The starting design was an 80-residue helical minibinder that laid its second helix across strands of the target, 5-hydroxyisourate hydrolase from Actinomycetes.

Target sequence: MVNEYTRATGPRELVSSPDGCGDMGISVEAQDAVYGRPAAGMEVRLERMADTRWVLDGKSEIGHEGHVREWLTLDLSRGLYRVVFSGERYFGALGLSSAYPEISVVFRLLGEQDASVYKIQVWLSPYSYSTNFGSRI

Starting binder: NAISKMDKILKEVLQDKDMEVLANRLVRVLENARKEIGSALDRLIEELKEGVESGMPPEELKKRIISVYEKARAILKRAQ

Predicted structure:
């Protein structure tokens, strides 16, 4: 890969992002806390706050590795976003009922001084979930 | 740059992926580009927003995305 962002310094866990990057991706991960495995096939959507309402900026599924691969390179701008996980449909397909029709994680992307990829992790079961938000440098 | 981001979006439009998602992504790219070149893109951005907000059928939204892409690309090319 030879784009300016990657050529400059390349992201590392303990290394700051390359200069001049305002483009950001997200790693959206979901684990099935009932069976202890990636929540593969769980539908997720990415929404962005535009003016005074949420608009759909992505729609995908959790992959077999436990994340949405294609959102890592979305080139997201600064702003207010949410990721919505369709947990009820996922668990319903496994024969389980859930208290949550869906789970929404709202977060801000703050821009050029942050890492090039943000990480949203969810561990979920039908009646409980945990989430973590961080940056990956 | 903005042009390469628009080209990636158009590729997915021609593959008939989700037009609402792609229109909203094009709006995001154009709004960022507008910060650099002023208000030349304003009408094009509003045409996309109107199409999405009105629930335009995918076939018609596709035509609008392509039209906005062509016009916006020309404006951005001249600004280089």
């Amino acid at each position: 890969m030879v784009n300016e962002y990657t050529r400059a310094t390349g992201p590392r866990e303990l290394v700051s992002s390359p200069d001049g990057c305002g483009d950001m991706g997200i790693s959206v991960e979901a684990q099935d806390a009932v069976y202890g495995r990636p929540a593969a096939g769980m539908e997720v959507r990415l929404e962005r706050m535009a003016d005074t309402r949420w608009v759909l900026d992505g729609k995908s599924e959790i992959g077999h590795e436990g994340h949405v691969r294609e959102w890592l390179t979305l080139d997201l701008s600064r702003g207010l976003y949410r990721v919505v996980f369709s947990g009820e449909r996922y668990f319903g397909a496994l024969g389980l009922s859930s208290a949550y029709p869906e789970i929404s994680v709202v977060f801000r992307l703050l821009g050029e001084q942050d890492a090039s990829v943000y990480k949203i992790q969810v561990w979920l079961s039908p009646y409980s979930y945990s989430t973590n938000f961080g940056s990956r440098i | 740059n903005a042009i390469s981001k628009m080209d990636k979006i158009l590729k997915e439009v021609l593959q008939d992926k989700d037009m609402e998602v792609l229109a909203n992504r094009l709006v995001r790219v154009l709004e960022n580009a507008r910060k650099e070149i002023g208000s030349a893109l304003d009408r094009l951005i509003e045409e996309l927003k109107e199409g999405v907000e009105s629930g335009m059928p995918p076939e018609e939204l596709k035509k609008r995305i392509i039209s906005v892409y062509e016009k916006a690309r020309a404006i951005l090319k001249r600004a280089q």

All structures were computer-generated, and the effects on binding were predicted from them rather than measured.

Along binder helix 2, E20, V21, N24 and R25 covered the target strand from V55 to G58. Binder R28 formed a salt bridge with target D57, and binder E31 with target R48. Around this patch, binder D18 paired with target K59, binder K49 paired with target D51, and binder K5 rested against target D75.

## Trial 1: V21I and R43E

The V21I, R43E variant was predicted to be a much improved binder and became the working design. Binder V21 had touched target L56 and G58; isoleucine, one carbon larger, also reached D57 and K59. Position 43, on binder helix 3, made no lasting target contact either way. Fuller packing along the strand is a plausible explanation, although the replacements were not separated.

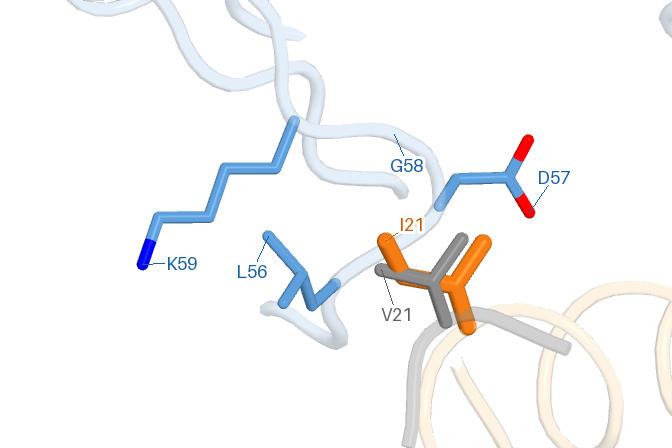
V21I beside target L56, D57, G58 and K59, with the old side chain gray, the new one orange and target residues blue. Dashes in these pictures mark polar contacts in a single prediction; a bond that most other predictions lack is treated as absent in the text.

## Trial 2: E20I and R25K

For E20I with R25K, the model gave severely impaired binding. Binder E20 had leaned on target L56, and binder R25 had hydrogen-bonded to the backbone of target D57. Lysine keeps the charge but lacks arginine's reach, which may have mattered. The variant could not be placed reliably, however, and was dropped.

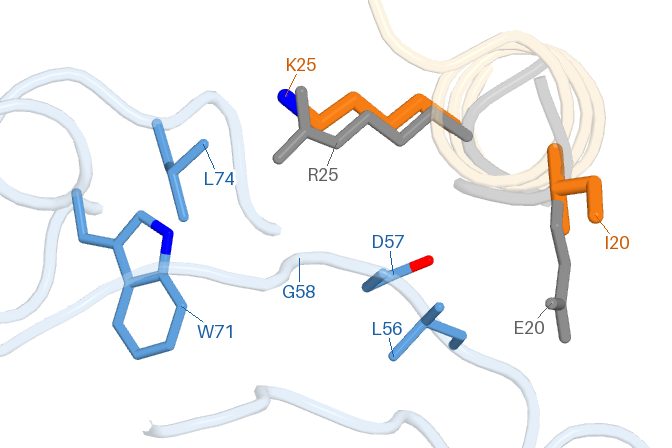
R25K and E20I near target L56, D57, G58, W71 and L74.

## Trial 3: K5D

The K5D variant was predicted to bind about as tightly as the working design, which kept its lysine. On binder helix 1, aspartate still lay against target D75, now bringing like charges together. That this was tolerated suggests the charge here mattered little.

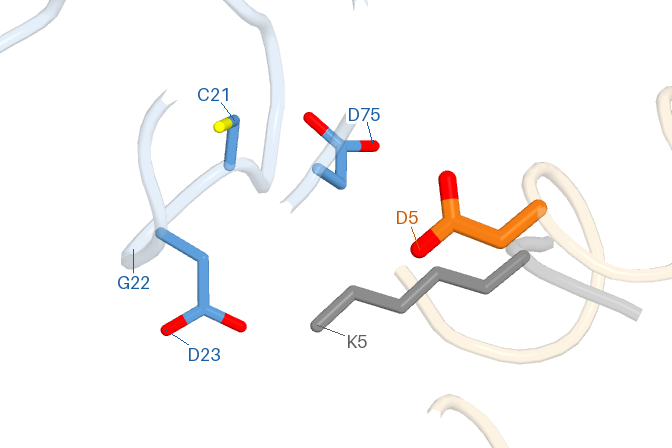
K5D with target C21, G22, D23 and D75.

## Trial 4: K8N and N24Y

Carrying K8N and N24Y, the binder was expected to attach far less firmly, and neither was kept. Binder K8 had hydrogen-bonded to the backbone of target T73, while binder N24 had bonded to target R48 and the L56 backbone. No dependable arrangement emerged for the variant. A tyrosine ring may fit poorly in asparagine's place, though shortening residue 8 could also have contributed.

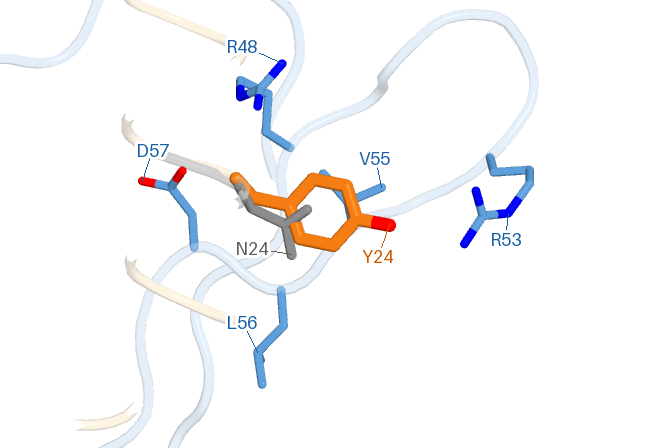
N24Y, overlaid on the earlier design's pose, with target R48, R53, V55, L56 and D57.

## Trial 5: R28D

Predicted engagement of the target waned sharply with R28D, so arginine stayed. Binder R28 had lain against target R48, L76 and S77, paired with D57 and hydrogen-bonded to the D75 backbone. The variant had no well-defined placement, but aspartate is presumably too short for those contacts and would be repelled by target D57.

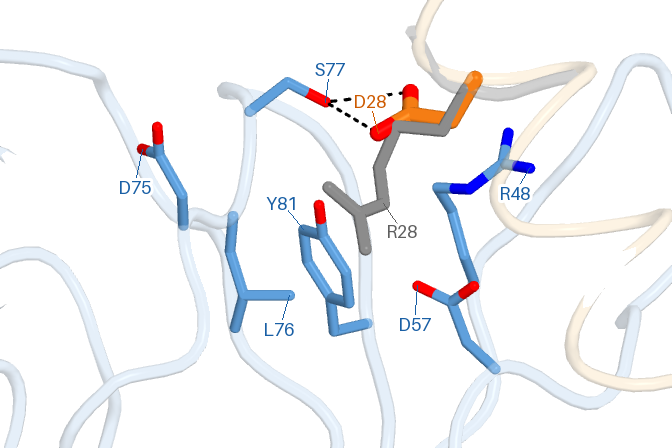
R28D among target R48, D57, D75, L76, S77 and Y81.

## Trial 6: N24R and K49R

The N24R, K49R variant behaved in the model as a badly compromised binder and was set aside. Binder N24 had fitted against target V55 and L56, and binder K49 had formed a salt bridge with target D51. Arginine preserves the charge at 49, making the added bulk at 24 the likelier culprit, but there was no trustworthy complex to confirm it.

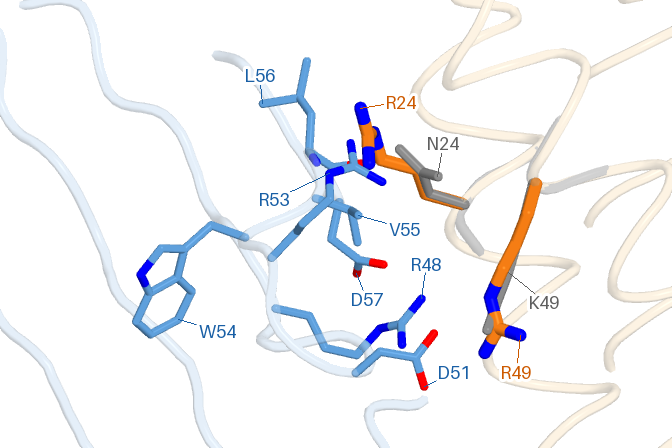
N24R and K49R, overlaid on the earlier design's pose, near target R48, D51 and R53 through D57.

## Trial 7: V27Q and R28K

Modelling V27Q with R28K gave greatly impaired binding, and both were discarded. Binder K28 remained against the like-charged target R48 but lost arginine's links to target D57, D75, L76 and S77. It may thus have kept the repulsion without the compensation. Binder Q27 also lost valine's faint contact with target R48, so the blame may be shared.

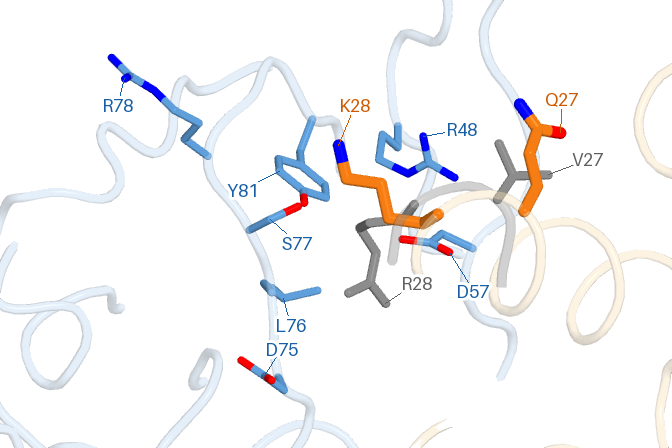
R28K and V27Q near target R48, D57, D75, L76 and S77.

## Trial 8: K11E

The K11E variant was predicted to bind more tightly than the working design and took its place. Neither lysine nor glutamate at this site on binder helix 1 held any persistent target contact. A longer-range effect of the charge reversal is possible, but the contacts do not explain the gain.

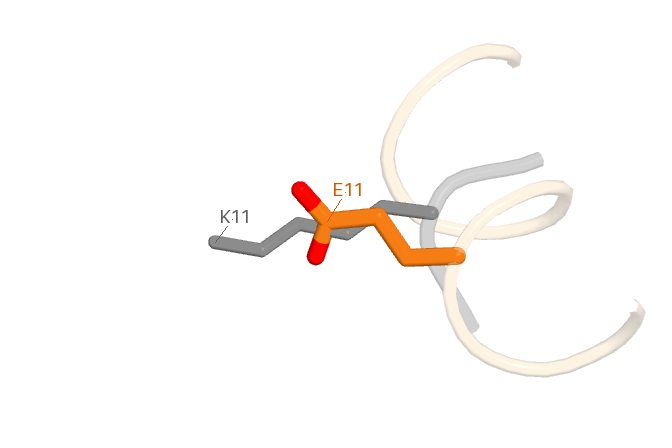
K11E, with no target residue near enough to draw.

## Trial 9: N24R and S54K

With N24R and S54K, the binder was expected to hold on far less firmly, and the pair was rejected. Binder S54 had not engaged the target, whereas binder N24 had hydrogen-bonded to target R48 and L56. The variant's position was unresolved, but a long arginine near target R48 could bring both crowding and repulsion.

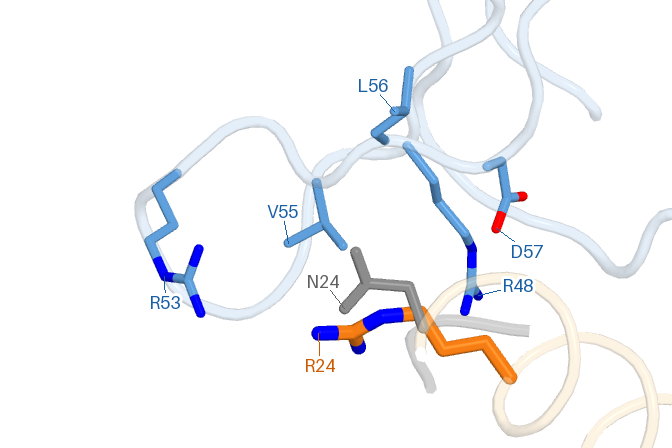
N24R with target R48, R53, V55, L56 and D57.

## Trial 10: K5A and I37L

Computed engagement fell steeply with K5A and I37L, leaving the working design unchanged. Binder K5 by now formed a salt bridge with target D75, which alanine only grazed. Binder residue 37 had no regular target contact before or after, but binder K35 came near the like-charged target R78. Since aspartate had been tolerated at position 5, lost packing or an indirect effect of I37L seems likelier than lost charge alone.

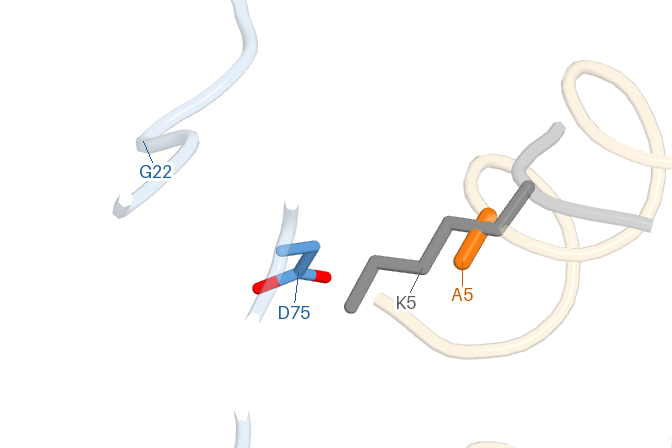
K5A beside target G22 and D75.

## Trial 11: R25K and R28E

The R25K, R28E variant was modelled as a far poorer binder and was not retained. Both binder arginines had held target D57, R25 by its backbone and R28 by its carboxylate. No convincing complex formed in the prediction. Glutamate at 28 probably met the same charge conflict as aspartate, with R25K's share unknown.

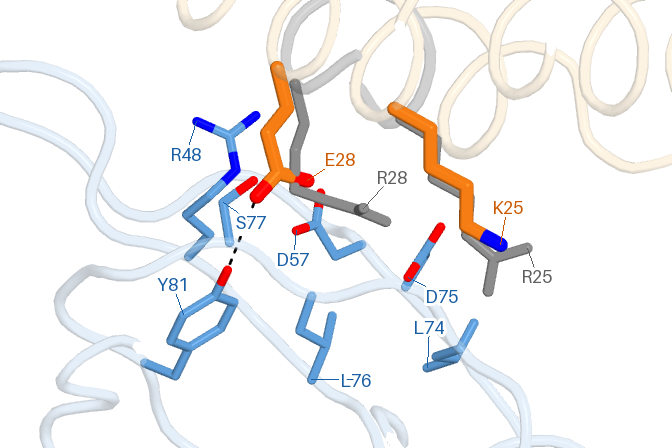
R28E and R25K near target R48, D57 and L74 through S77.

## Trial 12: K35R and E53D

The prediction for K35R with E53D was heavily impaired binding, so neither went forward. Binder K35 had only brushed target R78, and arginine brought positive charge close to it. Binder D53 formed a salt bridge with target R53, which glutamate had scarcely reached, and binder N32 gained contact with target S77. Repulsion at 35 may have outweighed these gains, though the contacts do not readily explain so large a loss.

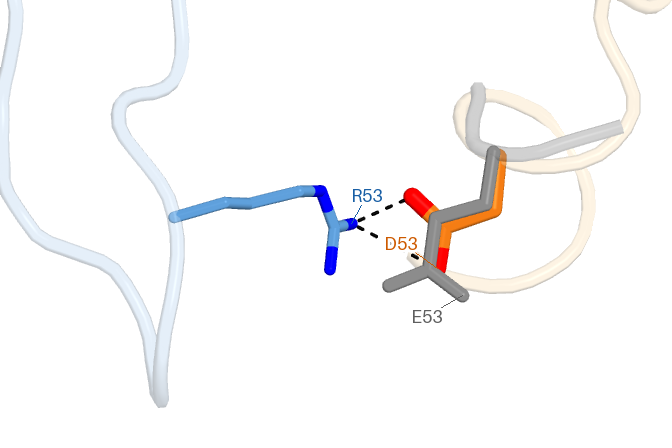
Binder replacement E53D beside target R53.

## Trial 13: R25K and E53Q

The R25K, E53Q variant was computed to bind far less tightly than the working design and was dropped. Binder E53 had made only glancing contact with target R53, while binder R25 had bonded to the backbone of target D57. Like the earlier R25K variants, this one could not be positioned with confidence. That casts suspicion on the lysine, although it was never tried alone.

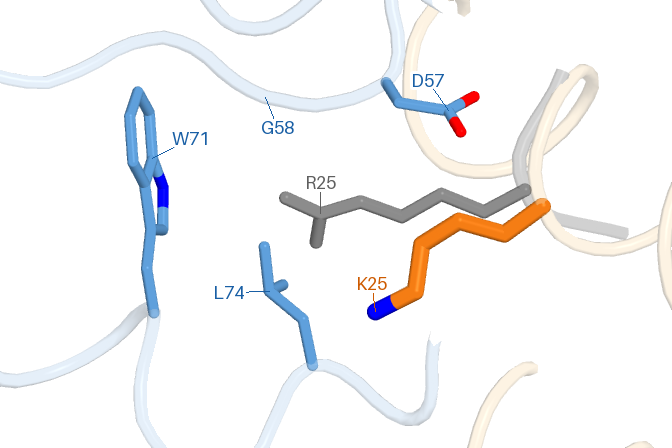
R25K with target D57, G58, W71 and L74.

## Trial 14: N1S and A40E

Carrying N1S and A40E, the binder was expected to attach more firmly, and both joined the working design. Neither site, at the binder's N-terminus and on helix 3, touched the target consistently before or after. The contacts therefore offer no explanation, and neither replacement can be credited individually.

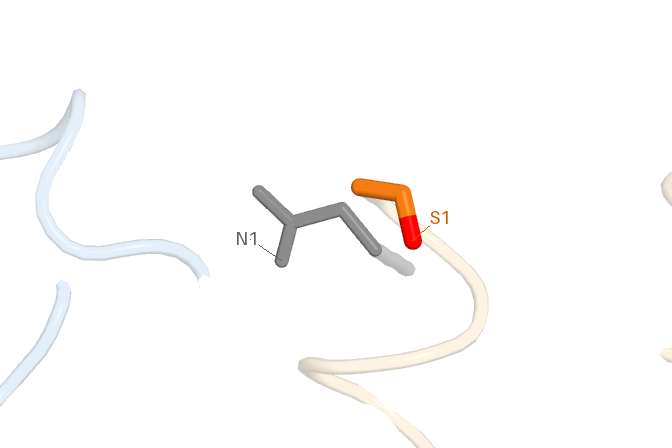
N1S, with no target residue within drawing range.

## Trial 15: I21L and N24R

Modelled engagement dropped markedly with I21L and N24R, and both were left behind. Binder I21 had spanned target L56 through K59, with binder N24 bonded to the same strand. The variant found no clear seat. Leucine's different branching may have hurt, but N24R had now accompanied a large loss with each of its partners.

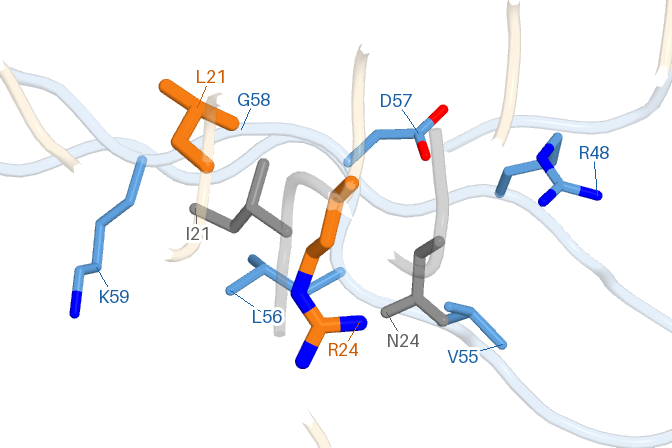
I21L and N24R near target R48 and V55 through K59.

## Trial 16: N24Y

The N24Y variant was predicted to be a severely compromised binder, so asparagine remained. Binder N24 had touched target V55 and hydrogen-bonded to target R48 and the L56 backbone; with tyrosine, the complex was left uncertain. This replacement alone was thus enough for a large loss, probably because the ring cannot reproduce a compact amide's fit against the strand.

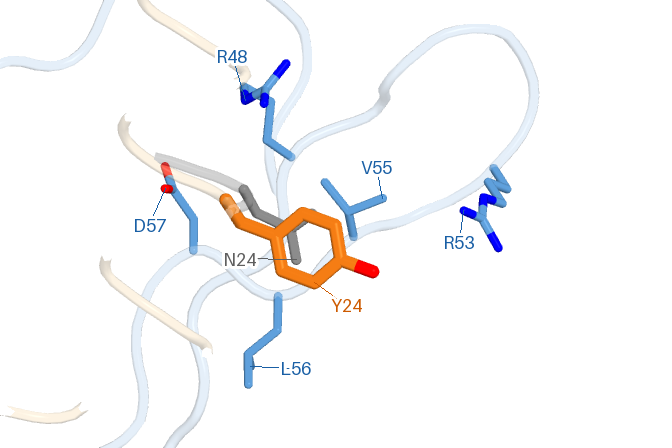
N24Y with target R48, R53, V55, L56 and D57.

## Trial 17: S1N and A33V

For S1N with A33V, the model gave essentially unaltered binding, and the working design stood. Neither binder position had a sustained target contact in either form. Restoring asparagine at no evident cost hints that A40E mattered more in trial 14, although A33V clouds that comparison.

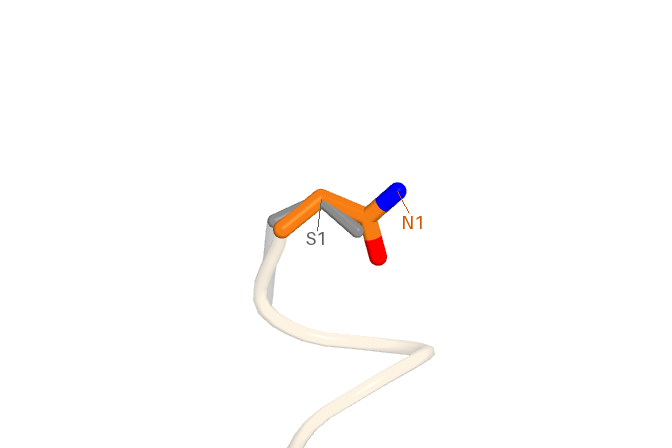
S1N, with no target residue close enough to show.

## The final design

The best design was the one from trial 14, carrying N1S, K11E, V21I, A40E and R43E. It was predicted to bind far better than the start, with a confidently modelled interface.

Final binder: SAISKMDKILEEVLQDKDMEILANRLVRVLENARKEIGSELDELIEELKEGVESGMPPEELKKRIISVYEKARAILKRAQ

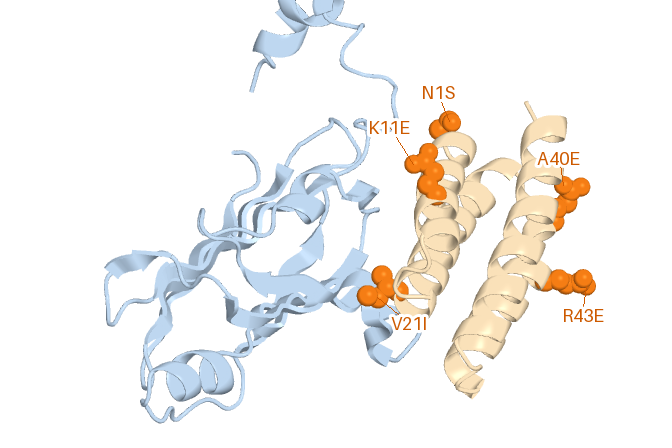
The whole final complex, with the target pale blue, the binder pale orange and side chains that differ from the start as orange spheres.

## What this target wants

The predictions favored a helix lying along target V55 through K59, held by binder positions 21, 24, 25 and 28. The best design used a branched hydrophobic isoleucine at 21 to cover the strand, a compact asparagine at 24 to bond to its backbone, and arginines at 25 and 28 to hold target D57, with 28 also reaching the target D75 backbone. Single replacements supported the choices at 24 and 28, whereas those at 21 and 25 rested on paired changes.

Around this core, binder E20 and K5 lay against target L56 and D75, respectively. Binder E31, K49 and E53 supplied complementary charges for target R48, D51 and R53.

The predictions argued against bulky residues at 24 and acidic ones at 28. Less certainly, they disfavored lysine for either arginine, alanine at 5, and positive charge close to target R78. Every improvement included a new glutamate outside the contact patch, but only K11E was isolated, so a preference for a more acidic binder surface remained tentative.